Changing a nanobody against a DUF695 domain-containing protein

The target is a DUF695 domain-containing protein from Hyphomicrobiales: MRRKGELSRAAIDHGWPFQVALPTEDERGERLRFDRDAERFCRGLHLSLAPRQHHVCRDDKWWTIYCFAEAEHAERFRKAFDGVPFDPRERGKGRSWMKWEASPKHRGP

The starting nanobody, numbered sequentially along its chain: QVQLQESGGGLVQAGGSLRLSCAASGRTRGIKMMGWFRQAPGKEREFVAAVQWKDGTTYNADSVKGRFTISRDNAKNTVSLQMNSLKPEDTAVYYCAAPFVLSVGEQPVFYWGQGTQVTVSS

Folding the sequences together gives this model.
Amino acid sequence: MRRKGELSRAAIDHGWPFQVALPTEDERGERLRFDRDAERFCRGLHLSLAPRQHHVCRDDKWWTIYCFAEAEHAERFRKAFDGVPFDPRERGKGRSWMKWEASPKHRGP
Amino acid sequence: QVQLQESGGGLVQAGGSLRLSCAASGRTRGIKMMGWFRQAPGKEREFVAAVQWKDGTTYNADSVKGRFTISRDNAKNTVSLQMNSLKPEDTAVYYCAAPFVLSVGEQPVFYWGQGTQVTVSS
């Protein structure tokens, strides 16, 4: 859910269109630790990571989408973490890469 | 499931050199990258350098480019950081780190070592 003052998902897709999906750990503590360490990696390499990531659901599993302003930065991240490319135009369609869900009943972590 | 052990820290004069090593043990097949972060007093932990496990591609933070060289020995599951032209600003605890993916479709995690102190005197 978007907080007051956060960029919208559409604004993120516009400014940071090169996106990488990683599976999300169910436990909140593990998710936050990984996100913090991944952000440090990006900062150290000056990768153009968006200020906010988002979550999608597929087959009752959650994924975190890491968004980049430059394609090369997204590819470095993808290789480092064995991620998969995510096309923001396919969000909610559930087909382009393994049937992503946009249903409200699958709220993000 | 993976244990990381650092060695090689110590006290060195500015302009000097030091070589850190990190050995991985346990279920090392899931390691995709190994590298180093550091944390200076009063600062947040920051990325230093890393090497891709499979193909040897290296990454370096801008602050250490040209001075630090990371290398790997896949037969021994070891990564080394050669630190040359050391500056007092390099003083920090250096942590070995490894992103780890057990299998496709599982969330990666970071494994961390205990840290080794590097102190560069002026």
């Amino acid at each position: 859910m978007r907080r007051k003052g956060e960029l919208s998902r559409a604004a993120i897709d516009h400014g940071w269109p090169f996106q990488v999906a990683l599976p999300t750990e169910d436990e909140r503590g593990e998710r936050l630790r990984f996100d913090r360490d991944a952000e440090r990696f990006c900062r150290g390499l000056h990768l153009s990571l968006a200020p906010r990531q988002h979550h999608v659901c597929r087959d009752d599993k959650w994924w975190t989408i890491y968004c980049f302003a430059e394609a090369e930065h997204a590819e470095r991240f993808r290789k480092a973490f064995d991620g998969v490319p995510f096309d923001p135009r396919e969000r909610g369609k559930g087909r382009s890469w393994m049937k992503w869900e946009a249903s409200p009943k699958h709220r993000g972590p | 499931q993976v244990q990381l052990q650092e060695s090689g820290g110590g006290l060195v004069q500015a302009g000097g050199s030091l070589r850190l090593s990190c050995a991985a043990s346990g279920r090392t097949r899931g390691i995709k990258m190994m590298g180093w972060f550091r944390q200076a007093p009063g600062k947040e932990r920051e990325f230093v350098a890393a090497v891709q496990w499979k193909d040897g591609t290296t990454y370096n933070a801008d602050s250490v480019k040209g001075r630090f060289t990371i290398s790997r020995d896949n037969a021994k599951n070891t990564v080394s950081l050669q630190m040359n032209s050391l500056k007092p600003e390099d003083t920090a605890v250096y942590y070995c780190a490894a992103p780890f993916v057990l299998s496709v479709g599982e969330q990666p995690v970071f494994y961390w070592g205990q840290g080794t102190q590097v102190t560069v005197s002026s």

All structures and binding outcomes here are computed predictions rather than measurements.

What does Gln107Ile do in the binder's CDR3? Predicted affinity is essentially unchanged, so the starting design remains the template on which the next trial builds. Glutamine lies against target Pro23, Thr24 and Glu25 and hydrogen-bonds to the Glu25 backbone. Isoleucine keeps the packing without the bond, suggesting that the bond is dispensable.

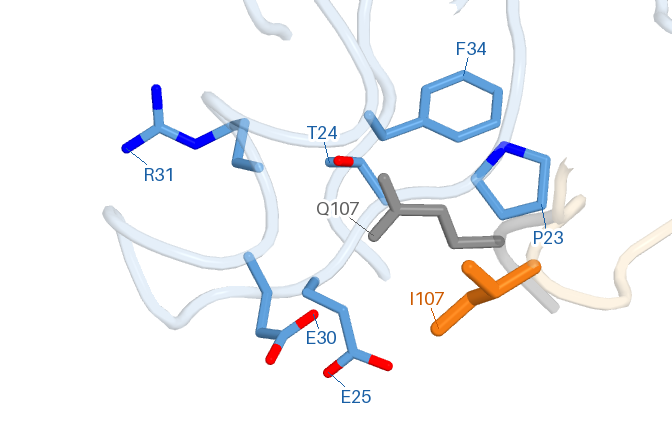
Gln107Ile beside target Pro23, Thr24 and Glu25, with the old side chain gray, the new one orange and target residues blue. Dashes in these pictures mark polar contacts in a single prediction; the discussion ignores those that don't recur across predictions.

How does Gln52Arg in CDR2 fare? Predicted affinity is much higher, and this becomes the template. Both side chains hydrogen-bond to the backbone of target Lys79, but the longer arginine also packs against that lysine. The added contact may outweigh having two positive charges close together, and the loss of binder Phe47's contact with target Gly44.

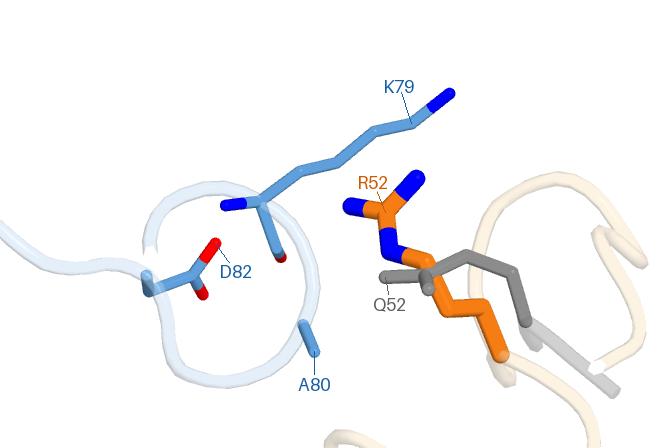
Gln52Arg with target Lys79, Ala80 and Asp82.

What happens with Phe110Leu in CDR3? The modelled interaction gets much weaker, and the change is dropped. The phenylalanine rests against target Phe34, Asp37 and Phe81, a largely aromatic patch on two helices. With leucine the binder cannot be placed reliably, so we can only infer that the ring matters.

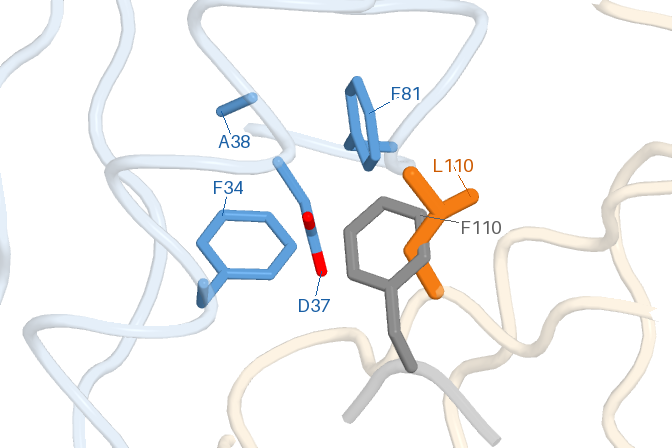
Phe110Leu with target Phe34, Asp37 and Phe81.

What if Glu106Gly and Gln107Ile are made together in CDR3? The pair scores above the template, and both changes are carried forward. Position 106 only grazes target Pro23, before and after. Ile107 keeps target Pro23, Thr24 and Glu25 but gives up the backbone hydrogen bond and a contact with Phe34, while binder Pro108 gains Pro23. Gln107Ile alone was neutral on an earlier template, which hints at a role for glycine's flexibility, but Glu106Gly is not tested by itself.

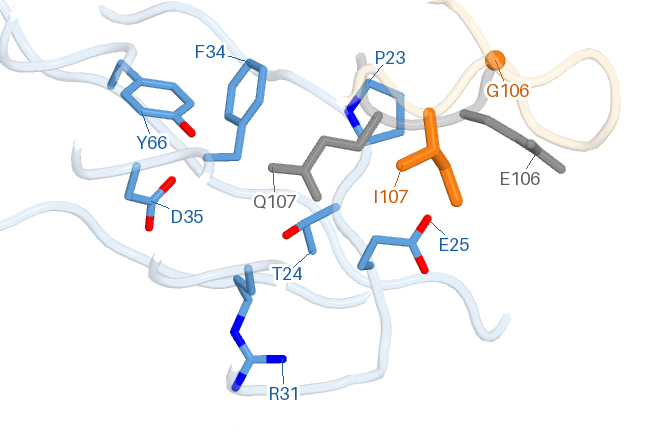
Glu106Gly and Gln107Ile near target Pro23, Thr24, Glu25 and Phe34.

And Phe110Leu on this new template? Predicted affinity is again far lower, and Phe110 stays. Leucine holds on to target Asp37 but loses Phe34 and Phe81. Binder Phe100 now meets those two rings, apparently without making up the difference, and binder Met33 loses target Phe41.

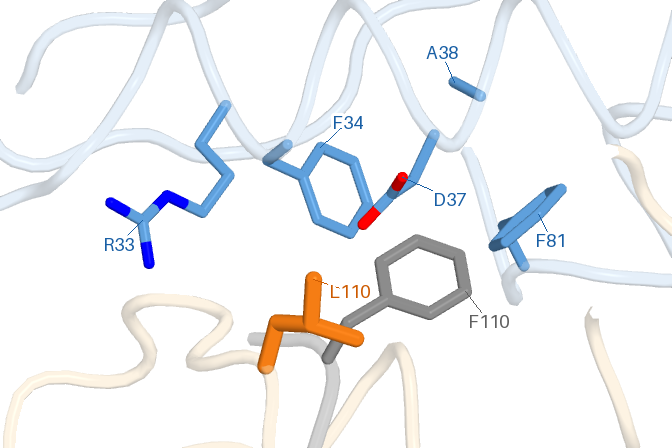
Phe110Leu with target Phe34, Asp37, Ala38 and Phe81.

What about Phe110Ile? It scores far below the template and is discarded. Isoleucine reaches the same three target residues as phenylalanine, so its own contacts do not explain the drop. Elsewhere, binder Met33 loses target Phe81 and binder Tyr59 loses target Ala80. Perhaps a branched chain seats the binder less well than a flat ring does.

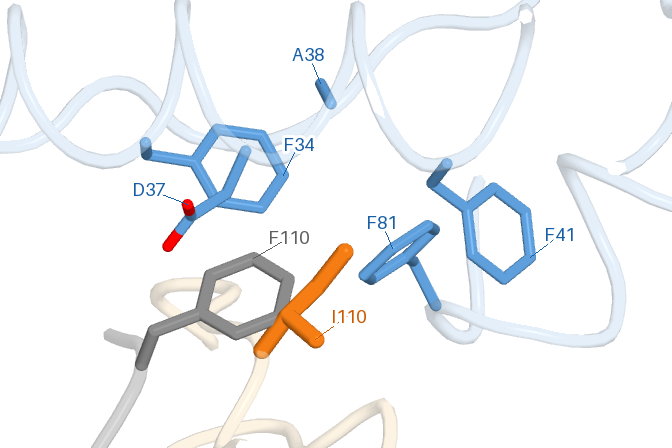
Phe110Ile with target Phe34, Asp37, Phe41 and Phe81.

What does Tyr59Arg do in CDR2? The modelled interaction weakens sharply, so the template stands. Tyrosine covers target Phe41, Leu45 and Ala80, while the arginine variant has no dependable binding arrangement. A flexible, charged side chain is probably a poor match for that nonpolar surface.

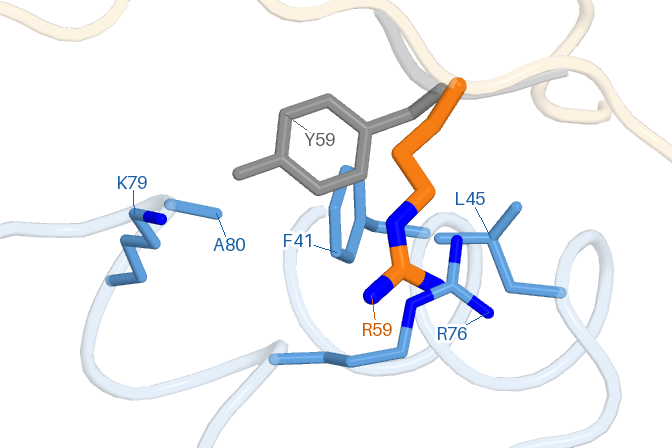
Tyr59Arg, laid onto the earlier design's pose, with target Phe41, Leu45 and Ala80.

Suppose we combine Met33Phe in CDR1 with Arg52Trp in CDR2? Predicted affinity is much lower, and neither is kept. In the template, Met33 nestles against target Phe41, Ala80 and Phe81, and Arg52 engages target Lys79. The variant's position on the target is uncertain. Two bulky rings may crowd this area, but we cannot assign the loss to either one.

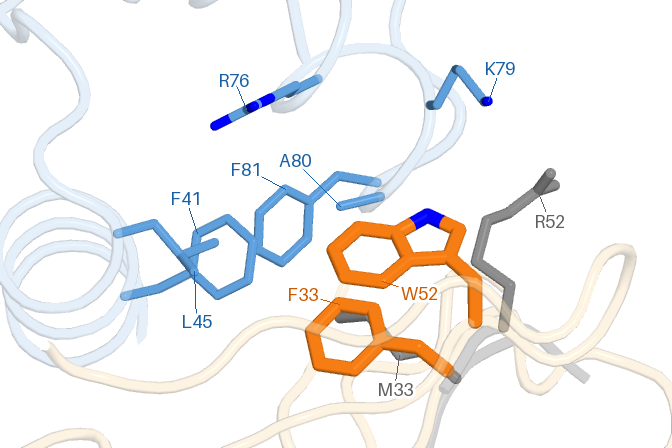
Met33Phe and Arg52Trp with target Phe41, Lys79, Ala80 and Phe81.

How do Lys32Tyr in CDR1 and Trp53Arg in CDR2 fare together? They score below the template and are left behind. Lys32 forms a salt bridge with target Asp82, which tyrosine trades for packing on Ala80 and Phe81. Position 53 makes no lasting contact with the target as either residue. The trade may be unfavorable, though an indirect effect of Arg53 is also possible.

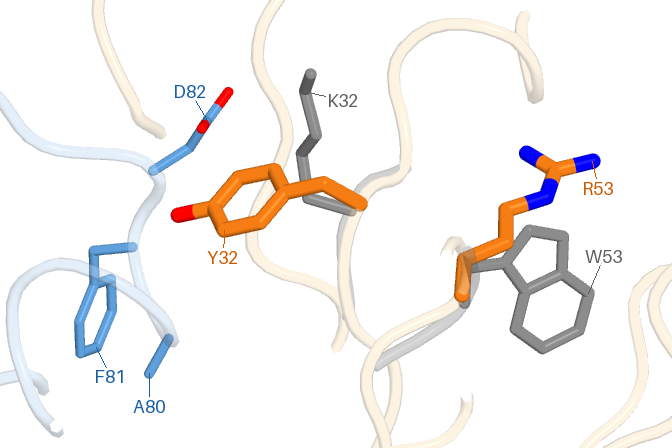
Lys32Tyr and Trp53Arg with target Ala80, Phe81 and Asp82.

What comes of Tyr59His with Gly105Asp in CDR3? The modelled interaction is far weaker, and both are set aside. No trustworthy arrangement emerges to compare with the template, where Tyr59 spans target Phe41, Leu45 and Ala80 and Gly105 just brushes target Pro23 and Lys61. Histidine is smaller and more polar than tyrosine, and aspartate restricts the loop more than glycine, so either could contribute.

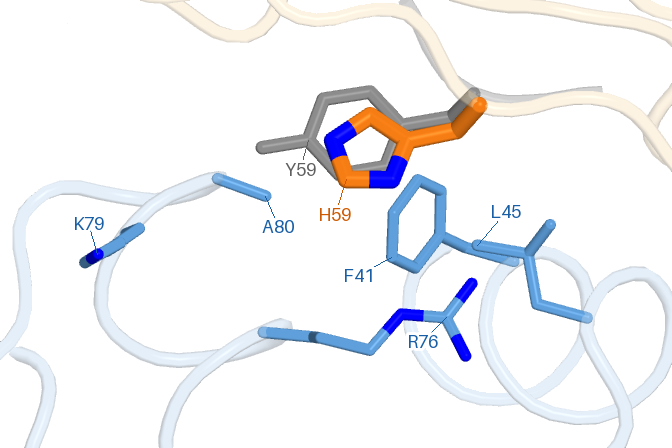
Tyr59His with target Phe41, Leu45 and Ala80.

What of Tyr59Asp alone? Predicted affinity falls a long way, and Tyr59 is retained. Again the binder finds no well-defined placement. Since both charges fare badly here, the likely problem is losing the ring that covers target Phe41, Leu45 and Ala80.

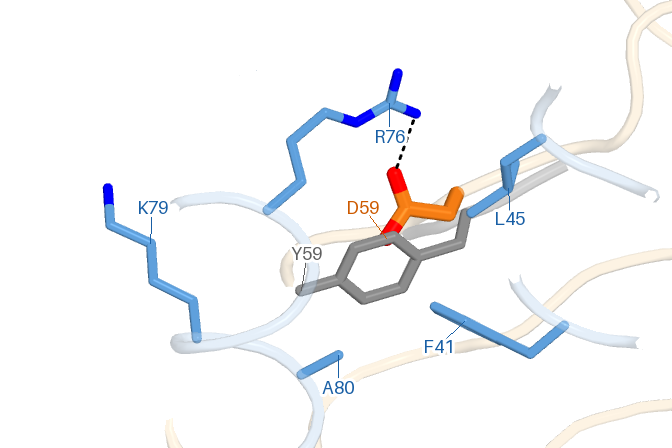
Tyr59Asp with target Phe41, Leu45, Arg76 and Ala80.

What happens with Phe110Glu? This variant scores well below the template and goes no further. Glutamate leaves target Phe34 and Phe81, leans on Arg33, and brings its negative charge near Asp37. Binder Phe100 picks up target Phe34, but binder Pro108 loses it, and binder Met33 loses target Phe41. Repulsion probably adds to the cost of removing the ring.

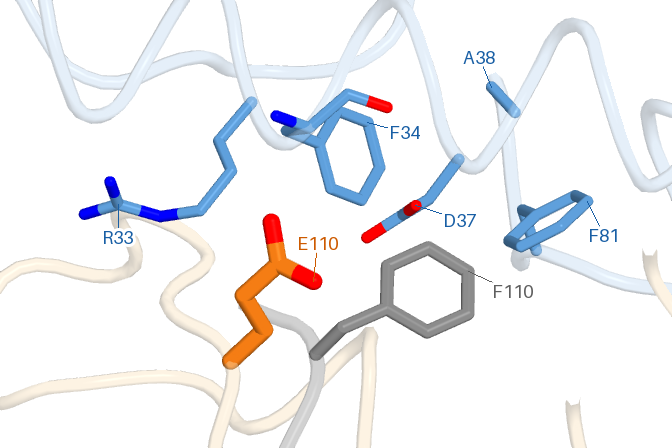
Phe110Glu with target Arg33, Phe34, Asp37 and Phe81.

How does Gly106Tyr fare in CDR3? The modelled interaction gets weaker, so glycine stays. Glycine scarcely meets target Pro23, and tyrosine finds no stable partner on the target. The contacts explain little, though the loop may prefer glycine's backbone freedom.

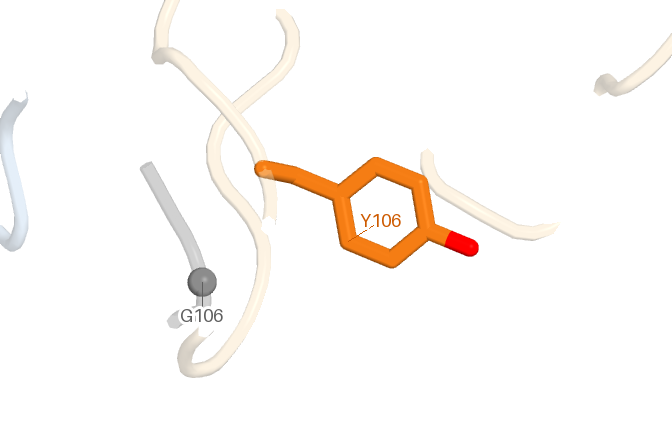
Gly106Tyr, with the old binder laid onto the new pose and no target residue close enough to draw.

What does Tyr59Trp give? Predicted affinity is lower, though less drastically than with arginine or aspartate, and the template is unchanged. Tryptophan keeps target Phe41, Leu45 and Ala80, adds Lys79, and hydrogen-bonds to the Arg76 backbone. Meanwhile binder Arg52 loses its hydrogen bond to the backbone of target Lys79. The larger ring may gain its contacts at a neighbor's expense.

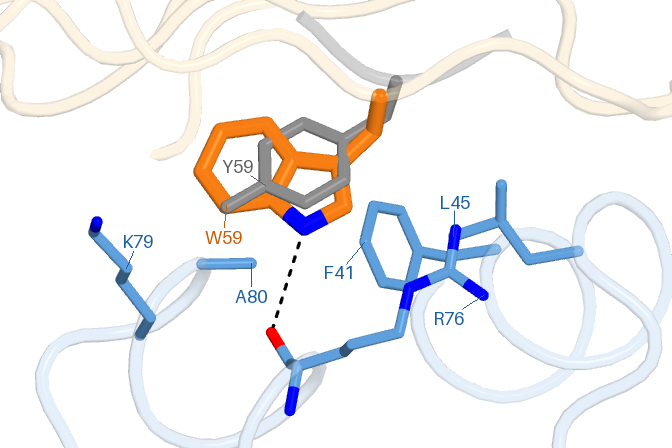
Tyr59Trp with target Phe41, Leu45, Arg76, Lys79 and Ala80.

And Pro99Leu in CDR3? The modelled interaction gets stronger, making this the template. Proline hardly reaches target Phe81, whereas leucine packs against both Phe34 and Phe81. Fuller coverage of these rings seems to outweigh two losses: binder Lys32's salt bridge with target Asp82, and binder Met33's contact with target Phe81.

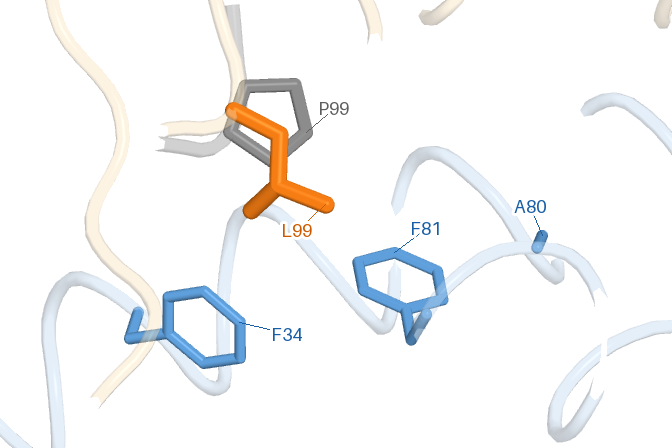
Pro99Leu with target Phe34, Ala80 and Phe81.

What if Arg52Glu is paired with Tyr59Thr? Predicted affinity is far lower, and neither change is adopted. In this template, Arg52 both engages target Lys79 and forms a salt bridge with Asp82. Glutamate keeps only a glancing contact with Lys79, despite its complementary charge. Threonine retains target Leu45 and hydrogen-bonds to Arg76, but loses Phe41 and Ala80. Framework contacts shift too, with binder Phe47 moving from target Phe41 to Gly44. Either change could be responsible.

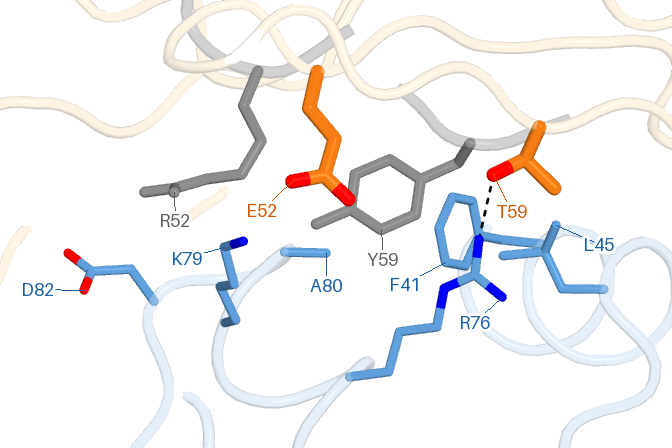
Arg52Glu and Tyr59Thr with target Phe41, Leu45, Arg76, Lys79, Ala80 and Asp82.

The best design overall carries Gln52Arg, Pro99Leu, Glu106Gly and Gln107Ile. It scores far above the starting nanobody, and its interface is predicted with confidence.

Its sequence is: QVQLQESGGGLVQAGGSLRLSCAASGRTRGIKMMGWFRQAPGKEREFVAAVRWKDGTTYNADSVKGRFTISRDNAKNTVSLQMNSLKPEDTAVYYCAALFVLSVGGIPVFYWGQGTQVTVSS

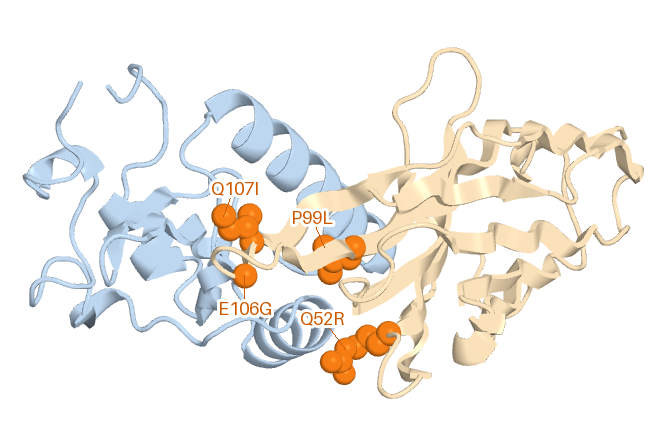
The final complex, with the target pale blue, the binder pale orange and side chains that differ from the start as orange spheres.

So what does this target want? The predictions favor well-fitted cover for two nonpolar patches on its helices. Target Phe34 and Phe81 are best served by phenylalanine at binder position 110 and leucine at 99. Target Phe41, Leu45 and Ala80 suit tyrosine at binder position 59, with Phe47 and Met33 alongside. At the edges, the favored choices are arginine at binder position 52, reaching target Lys79 and Asp82, and glycine at 106 paired with isoleucine at 107, which lies along target Pro23 to Glu25. Binder framework residues, untested here, complete the interface around target Asp37, Arg40, Arg43, Gly44 and His46.

The predictions argue against aliphatic or acidic replacements at binder position 110, a charge or a larger ring at 59, and tyrosine at 106. Keeping a contact, or even adding one, does not guarantee higher predicted affinity when neighboring residues lose theirs.